# Substitutions in an antibody Fv against a DUF503 domain-containing protein

The binder covers a mostly helical surface of a DUF503 domain-containing protein from Chloroflexota, along with the adjoining loops. This surface mixes charged and amide side chains with aromatic and aliphatic patches. All structures here are models, and every effect on binding is predicted from them rather than measured.

Target sequence: MIIGALELDLYLPEVRSLKEKRSVLKSLLARLRNTFNVAAAEVDKQDVWQSAVIGVATVTNSTRHADQIMNNAIHWIEDNYPQLMIVNHTSEIIS

Starting Fv: VH: QVQLVQSGAEVKKPGASVKVSCKAFGYTFFGHEIHWVRQAPGQGLEWVGWIAPQSGDTNYAQKFQGRVTMTRDTSISTAYMELSRLRSDDTAVYYCARLVNSSTPKTIWGQGTMVTVSS VL: DIQMTQSPSSVSASVGDRVTIACRASESISSFLNWYQQRPGKAPQLLIYAASRLRSGVPSRFSGSGSGTDFTLTINSLQPEDFATYYCQQRFGLLSTFGGGTKLEIK

This is the structural model for those sequences.
Amino acid sequence: MIIGALELDLYLPEVRSLKEKRSVLKSLLARLRNTFNVAAAEVDKQDVWQSAVIGVATVTNSTRHADQIMNNAIHWIEDNYPQLMIVNHTSEIIS
Amino acid sequence: QVQLVQSGAEVKKPGASVKVSCKAFGYTFFGHEIHWVRQAPGQGLEWVGWIAPQSGDTNYAQKFQGRVTMTRDTSISTAYMELSRLRSDDTAVYYCARLVNSSTPKTIWGQGTMVTVSS
Amino acid sequence: DIQMTQSPSSVSASVGDRVTIACRASESISSFLNWYQQRPGKAPQLLIYAASRLRSGVPSRFSGSGSGTDFTLTINSLQPEDFATYYCQQRFGLLSTFGGGTKLEIK
């Protein structure tokens, strides 16, 4: 069993309130789950308006497939949420 | 060449159903949302819904909830939209589109499928 | 569903004019707003994404502004090819909505 784990540090320069941030992240997380069939959640910085840390996880039988999903998710965020900046990302394969 | 090619025009009676196909060429179908948008003659654009080809998950505008079903067959890179219990105000051109919120990759529209509902 | 109200529904203008088109959302959509141009008999084409960012290849006479609920598209110095119908679209959340459209006609 292979678990791909991805952590993304996000900067949201256009967000004006915690309510707006949560609404934007709700959109992002729901669309990530829909598009890639992954688990996704905000995992840190819940009280910071213009920053977020999100976690993404997938279960597969292939390291290559796990890497593809995580890379595709990163590119998809860049293509669909240009208002956000991915400041840093880390990934890990857990077996 | 990247494109979306839709099935041909349909003429239907009220109460019937229609299923429009949208075949993708030249890109990885699996990785992009497919949206459906309609336009009645002389009217504006109306968003119907979207499907994620990888998961098969769908989201529909509330107006169409209960009457529309979106599906896909990833083996032939094809998305489908089925609209049931047709009425005359469903007469429109139905587009499929790969919508993105950036310059690249490009947003791509199918050529449109005219669906006419008349007695 | 988030409602998008677009005004005016039509405008008549001459080549060289400046035109401003407004779009208002029923609730905040941050900057998740696109503008499309549609010529008769053609599919729409994306002009502006993220409220103010021009898609590659779109002339600089087009500009977009706004955030939250109030947005504008401005066309400086209209050209003959700009006579078309313009739509705003919100991409906030799982659902999307188009504005009613603004038809730009030659005077």
């Amino acid at each position: 069993m292979i678990i791909g784990a991805l952590e993304l540090d996000l900067y949201l320069p256009e967000v004006r309130s915690l309510k707006e941030k949560r609404s934007v992240l709700k959109s992002l997380l729901a669309r990530l789950r829909n598009t890639f069939n992954v688990a996704a959640a905000e995992v840190d910085k819940q009280d910071v308006w213009q920053s977020a840390v999100i976690g993404v996880a997938t279960v597969t039988n292939s390291t290559r497939h796990a890497d593809q999903i995580m890379n595709n998710a990163i590119h998809w965020i860049e293509d669909n949420y240009p208002q956000l900046m991915i400041v840093n990302h880390t990934s890990e394969i857990i077996s | 060449q990247v494109q979306l090619v839709q099935s041909g025009a349909e003429v239907k009676k009220p109460g019937a159903s229609v299923k429009v196909s949208c075949k993708a060429f030249g890109y990885t179908f699996f990785g992009h949302e497919i949206h459906w948008v309609r336009q009645a003659p002389g009217q504006g654009l109306e968003w119907v819904g979207w499907i994620a080809p990888q998961s098969g998950d769908t989201n529909y505008a509330q107006k169409f909830q209960g009457r529309v079903t979106m599906t896909r067959d990833t083996s032939i890179s094809t998305a489908y939209m089925e609209l049931s219990r047709l009425r005359s105000d469903d007469t429109a051109v139905y587009y499929c589109a790969r919508l993105v919120n950036s310059s690249t990759p490009k947003t791509i529209w199918g050529q449109g499928t005219m669906v006419t509902v008349s007695s | 569903d988030i409602q998008m109200t677009q005004s005016p529904s039509s405008v008549s203008a001459s080549v060289g004019d400046r035109v401003t088109i407004a779009c208002r959302a029923s609730e905040s959509i941050s900057s998740f707003l696109n503008w499309y141009q549609q010529r008769p008999g053609k599919a729409p084409q994306l002009l502006i994404y993220a409220a103010s960012r021009l898609r590659s290849g779109v002339p600089s006479r087009f500009s977009g502004s706004g955030s939250g609920t109030d947005f504008t598209l401005t066309i400086n110095s209209l050209q003959p090819e700009d006579f078309a119908t313009y739509y705003c679209q919100q991409r906030f959340g799982l659902l999307s909505t188009f504005g009613g459209g603004t038809k730009l006609e030659i005077k």

Residues are numbered sequentially along each chain. Each round is compared with the parent sequence, the best design up to that point.

## Round 1: light-chain Phe32→Ser

Light-chain Phe32, in CDR-L1, rests against target Val24, Tyr81 and Gln83. Replacing it with serine is expected to reduce affinity, so phenylalanine stays. Serine hydrogen-bonds to Gln83 but gives up the ring's packing, and light-chain Ala50 loses contact with Gln83. A small polar group probably cannot make up for uncovering this partly hydrophobic patch.

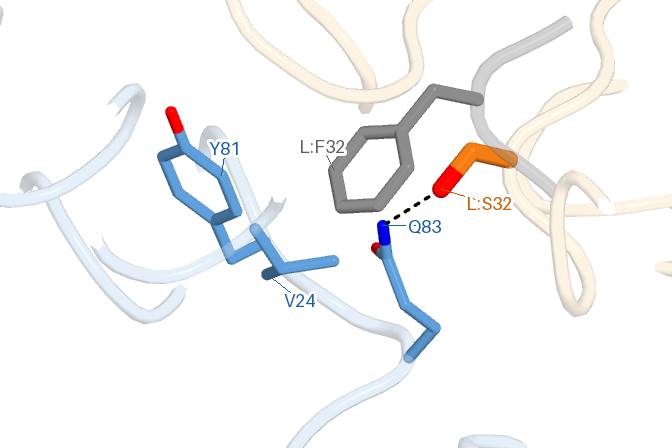
Light-chain Phe32→Ser, with the old side chain gray, the new one orange, and target Val24, Tyr81 and Gln83 blue. Only one of the repeated predictions is pictured each time, with dashes for its possible hydrogen bonds; the text follows the consensus of the predictions, so the two can differ.

## Round 2: heavy-chain Asn101→Arg / light-chain Ser30→Arg

Heavy-chain Asn101, in CDR-H3, shares a backbone hydrogen bond with target Asp79, and both lies against target Asn80 and bonds to its backbone. Light-chain Ser30, in CDR-L1, grazes target Glu20 and Val24. With arginine at both positions, the variant comes out far behind in the prediction and is dropped. It yields no reliable binding pose, so contacts cannot explain the loss, and neither substitution can be blamed alone.

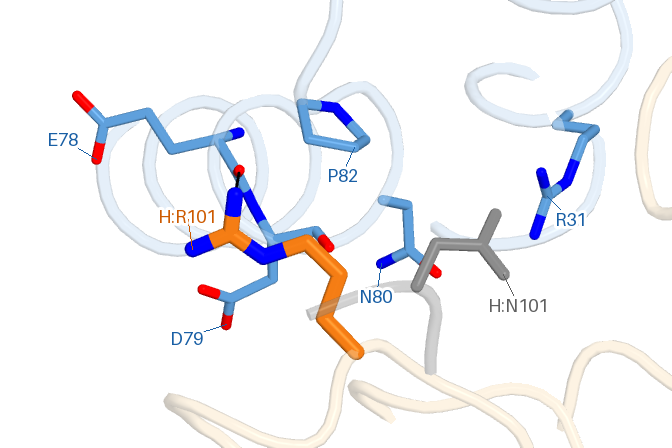
Heavy-chain Asn101→Arg near target Arg31, Glu78, Asp79, Asn80 and Pro82.

## Round 3: heavy-chain Leu99→Gln

Heavy-chain Leu99, in CDR-H3, makes only marginal contact with target Asn80. Glutamine leaves predicted affinity about the same, and the parent sequence stands. The new side chain is equally peripheral, which may explain why its polarity matters little.

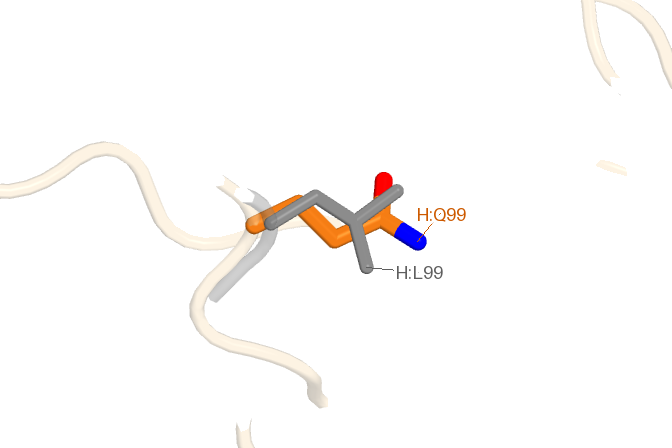
Heavy-chain Leu99→Gln, with no target residue near enough to draw.

## Round 4: heavy-chain Phe30→Thr

In CDR-H1, heavy-chain Phe30 has no consistent contact with the target. Threonine is expected to enhance affinity and enters the parent sequence. It brushes target Phe36, Gln68 and Asn72. A small polar residue may fit this amide-rich edge better than a bulky ring, though such light contacts explain the gain only weakly.

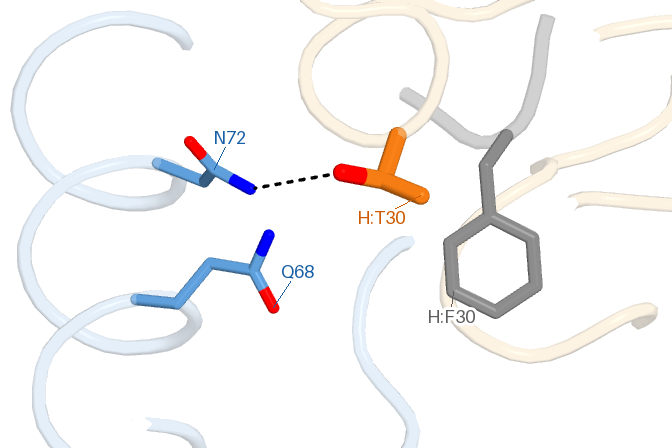
Heavy-chain Phe30→Thr beside target Gln68 and Asn72.

## Round 5: light-chain Arg91→Met

Light-chain Arg91, in CDR-L3, holds a positive charge close to that of target Arg31. The methionine variant comes out roughly level in the prediction and is not kept. The like-charge pairing disappears, but methionine finds no steady partner. The pose shifts, with heavy-chain Ser55 gaining contact with target Asn34 while heavy-chain Trp50 loses it. Any relief from repulsion may be offset by a poor fit in polar surroundings.

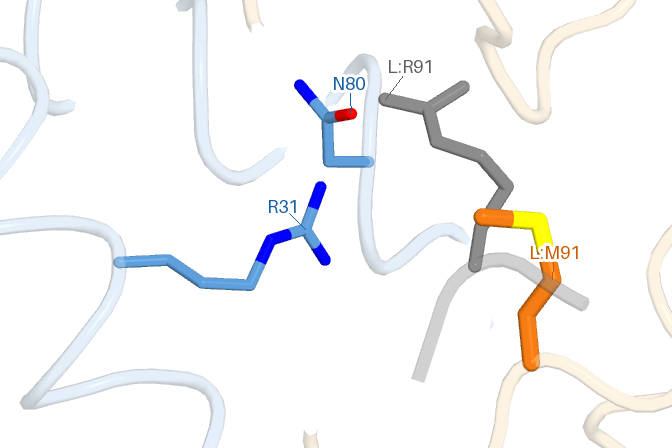
Light-chain Arg91→Met near target Arg31 and Asn80.

## Round 6: heavy-chain Asn101→Leu

Leucine replaces heavy-chain Asn101, which bonds to the backbone of target Asp79 and Asn80. Little change in affinity is expected, and asparagine stays. Leucine preserves the main-chain bond to Asp79 and trades the Asn80 contacts for packing against target Pro82. The nonpolar contact plausibly balances the lost polar one.

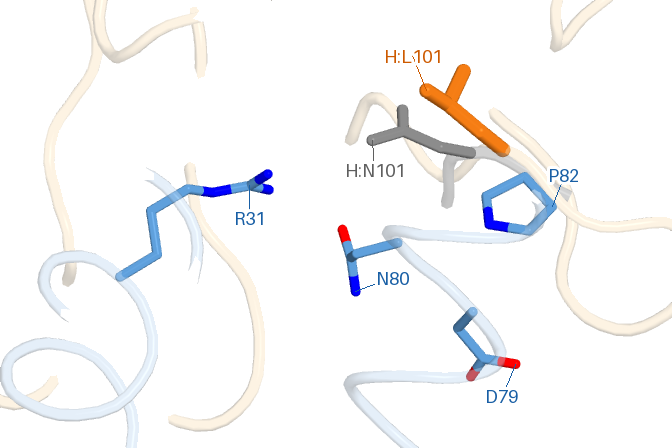
Heavy-chain Asn101→Leu with target Arg31, Asp79, Asn80 and Pro82.

## Round 7: light-chain Tyr49→Arg

Light-chain Tyr49, a framework residue, lies against target Pro82. The arginine variant comes out behind in the prediction and is set aside. Arginine forms a salt bridge with target Asp79 and bonds to its backbone, but the Pro82 contact is lost and the pose moves. An aromatic ring against proline may be worth more here than an ion pair, whose charges must shed water to meet.

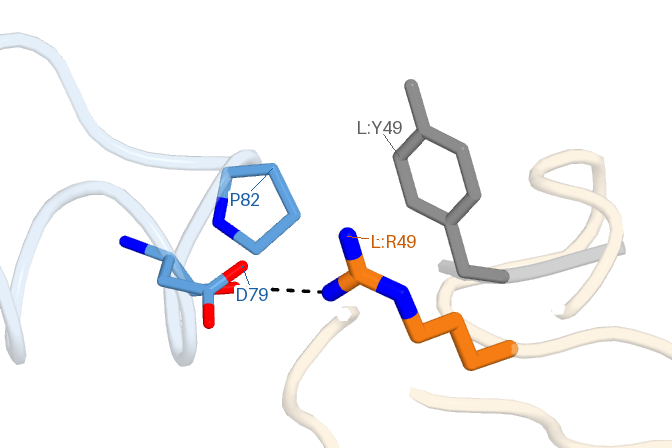
Light-chain Tyr49→Arg beside target Asp79 and Pro82.

## Round 8: heavy-chain Glu33→Ala

Heavy-chain Glu33, in CDR-H1, forms a salt bridge with target Arg31. Shortening it to alanine is expected to reduce affinity sharply, so glutamate is retained. The variant cannot be placed on the target with confidence, which suggests that the salt bridge anchors the complex.

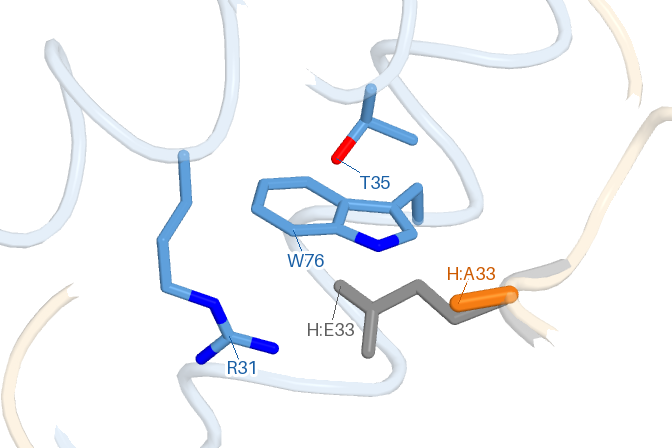
Heavy-chain Glu33→Ala, with the variant laid onto the earlier design's pose, near target Arg31, Thr35 and Trp76.

## Round 9: heavy-chain Val100→Leu / light-chain Arg91→Met

Heavy-chain Val100, in CDR-H3, skims target Asp79 and Asn80, while light-chain Arg91 sits near target Arg31. Changing them to leucine and methionine, respectively, makes no clear difference to predicted affinity, and the pair is not adopted. Leucine touches the same residues just as lightly, and methionine again lacks a stable contact. Neither appears to add a useful interaction.

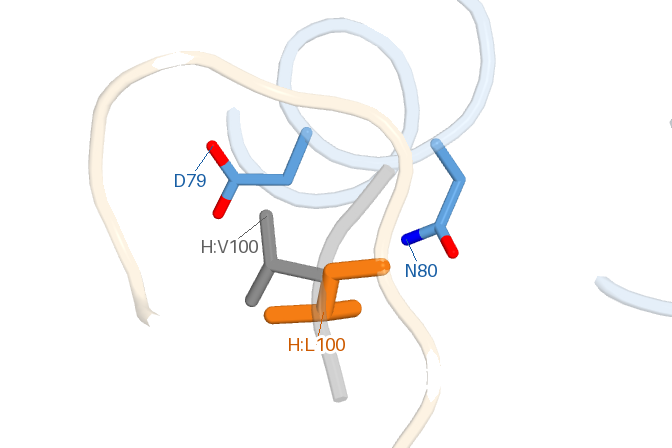
Heavy-chain Val100→Leu near target Asp79 and Asn80.

## Round 10: light-chain Arg91→Gln

Glutamine replaces light-chain Arg91, the positive charge next to target Arg31. This variant comes out ahead in the prediction and becomes the parent sequence. Glutamine lightly contacts Arg31, and the pose shifts so that heavy-chain Trp50 leans on Arg31 instead of target Asn34. Methionine also removes the charge but brings no gain, so neutrality alone seems insufficient. A polar amide may be the more compatible neighbor for the target's arginine.

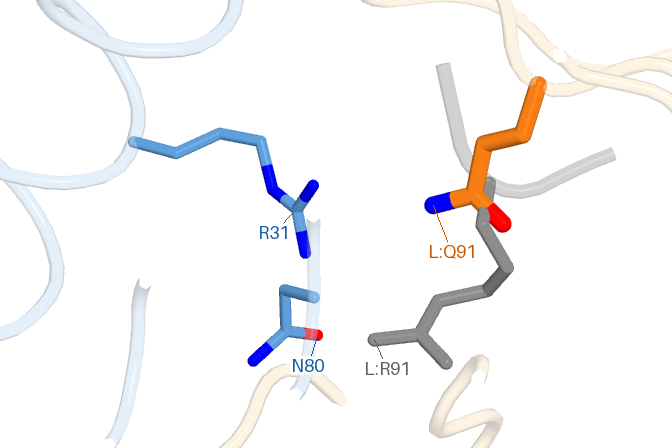
Light-chain Arg91→Gln near target Arg31 and Asn80.

## Round 11: heavy-chain Asp57→Asn / Val100→Leu

In the parent sequence, heavy-chain Asp57 of CDR-H2 touches and hydrogen-bonds to target Asn34, and heavy-chain Val100 rests on target Asp79. Asparagine at 57 with leucine at 100 is expected to enhance affinity, and both are carried forward.

Asn57 bonds to the backbone of target Asn34 and to target Asn37, while Leu100 only grazes target Asp79 and Asn80. In the shifted pose, heavy-chain Thr30 and His32 gain hydrogen bonds to target Asn72 and Asp79, respectively. An amide can donate hydrogen bonds that a carboxylate cannot, which may help seat the heavy chain. Neither substitution is tested alone, however, so the gain belongs to the pair.

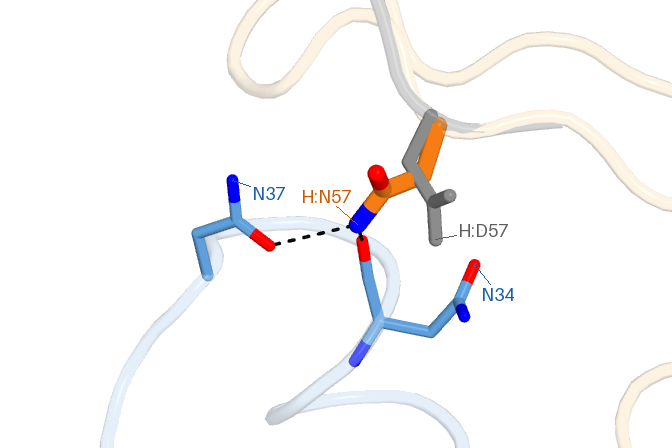
Heavy-chain Asp57→Asn, with the old binder laid onto the new pose, beside target Asn34 and Asn37.

## Round 12: heavy-chain Ser55→Met / Asn101→His

Heavy-chain Ser55, in CDR-H2, bonds to the backbone of target Asn34 and Thr35 and nestles against target Phe36 and Asn37. Heavy-chain Asn101 engages target Asp79, Asn80 and Pro82. With methionine at 55 and histidine at 101, the variant comes out behind in the prediction and is discarded.

Methionine contacts Asn34 and Asn37 but loses the Thr35 bond, and histidine retains only the Asn80 contacts. The pose shifts, breaking the hydrogen bonds of heavy-chain Thr30 and His32. Added bulk may displace the heavy chain, though the two substitutions cannot be separated.

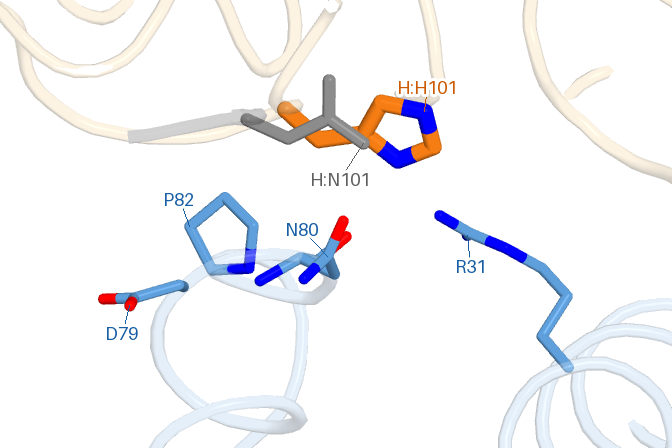
Heavy-chain Asn101→His with target Arg31, Asp79, Asn80 and Pro82.

## Round 13: heavy-chain Ser55→Gln

Here only heavy-chain Ser55, bonded to the backbone of target Asn34 and Thr35, changes. Glutamine is expected to reduce affinity greatly, and serine stays. The longer side chain touches Asn34 and bonds to target Asn37, but the backbone bonds vanish. The pose moves, and heavy-chain Thr30 and His32 again lose their hydrogen bonds. A short hydroxyl side chain probably permits a close approach that longer ones prevent.

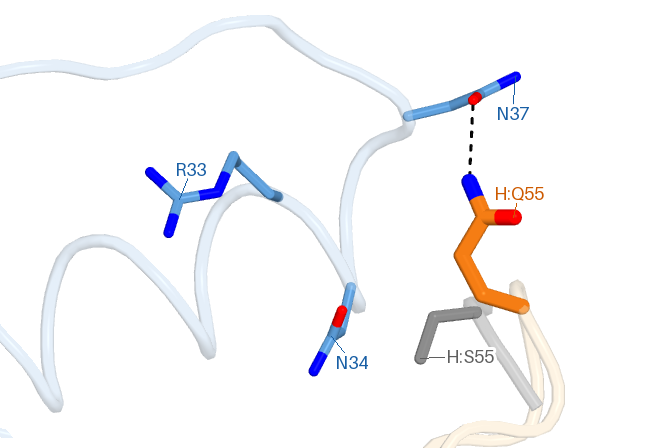
Heavy-chain Ser55→Gln, with the old binder laid onto the new pose, near target Arg33, Asn34 and Asn37.

## Round 14: heavy-chain Asn101→Gln

Glutamine lengthens heavy-chain Asn101, which contacts target Asp79, Asn80 and Pro82, by a methylene group. The prediction is essentially a tie, so the parent sequence is unchanged. Glutamine reproduces the hydrogen bonds and packing, suggesting room for either amide.

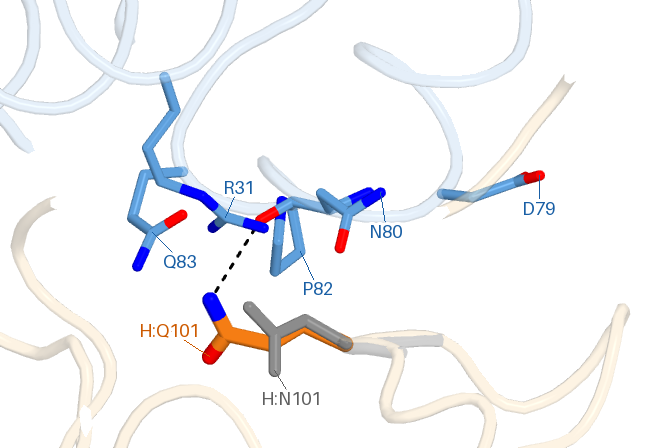
Heavy-chain Asn101→Gln with target Arg31, Asp79, Asn80, Pro82 and Gln83.

## Round 15: heavy-chain Gly31→Ser

Heavy-chain Gly31, in CDR-H1, lies just within reach of target Phe36, Asn72 and Trp76. Serine is expected to leave affinity much as it is and is not adopted. It makes the same faint contacts, and hydrogen bonds gained and lost elsewhere may cancel out.

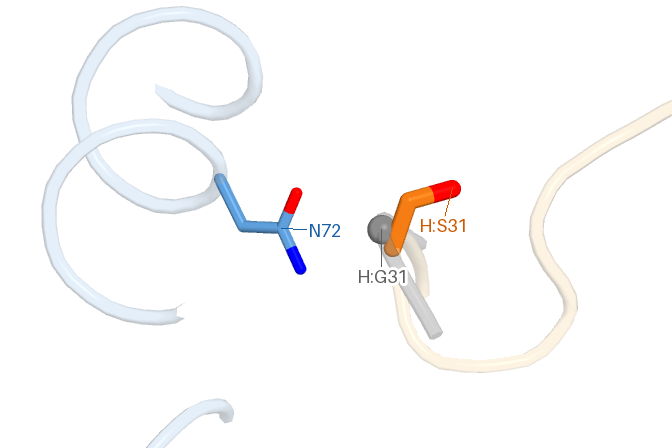
Heavy-chain Gly31→Ser beside target Asn72.

## Final design: heavy-chain Phe30→Thr / Asp57→Asn / Val100→Leu / light-chain Arg91→Gln

The best design is the one from round 11. It comes out far ahead of the starting Fv in the prediction, and its interface is modeled with confidence.

Final Fv: VH: QVQLVQSGAEVKKPGASVKVSCKAFGYTFTGHEIHWVRQAPGQGLEWVGWIAPQSGNTNYAQKFQGRVTMTRDTSISTAYMELSRLRSDDTAVYYCARLLNSSTPKTIWGQGTMVTVSS VL: DIQMTQSPSSVSASVGDRVTIACRASESISSFLNWYQQRPGKAPQLLIYAASRLRSGVPSRFSGSGSGTDFTLTINSLQPEDFATYYCQQQFGLLSTFGGGTKLEIK

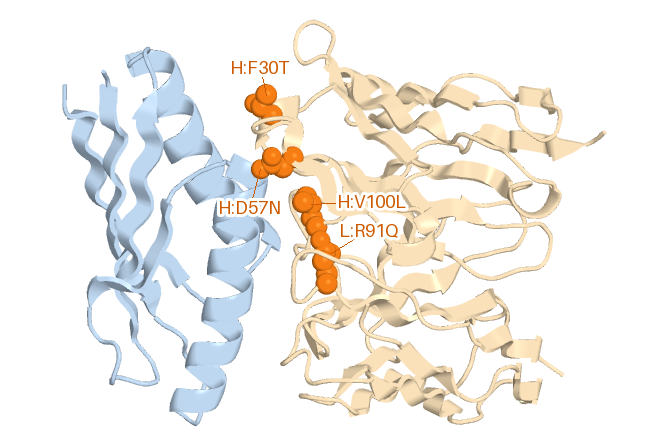
The whole final complex, with the target pale blue, the binder pale orange, and side chains that differ from the start as orange spheres.

## What the predictions favor against this target

Around target Arg31, the predictions favor an acidic partner, heavy-chain Glu33, and a neutral amide at light-chain position 91. They also favor aromatic rings at light-chain position 32, over target Val24 and Tyr81, and at light-chain position 49, against target Pro82.

Along target Asn34 to Asn37, heavy-chain position 55 does best as a small serine bonded to the backbone. Heavy-chain Asn57 is favored in combination with Leu100, and threonine is preferred to phenylalanine at heavy-chain position 30. Heavy-chain position 101 accepts asparagine, glutamine or leucine, all of which keep the main-chain bond to target Asp79.

The predictions argue against removing the acid at heavy-chain position 33, lengthening heavy-chain Ser55, or trading those light-chain rings for polar contacts. Arginine and histidine at heavy-chain position 101 warrant caution, though each appears only alongside another substitution.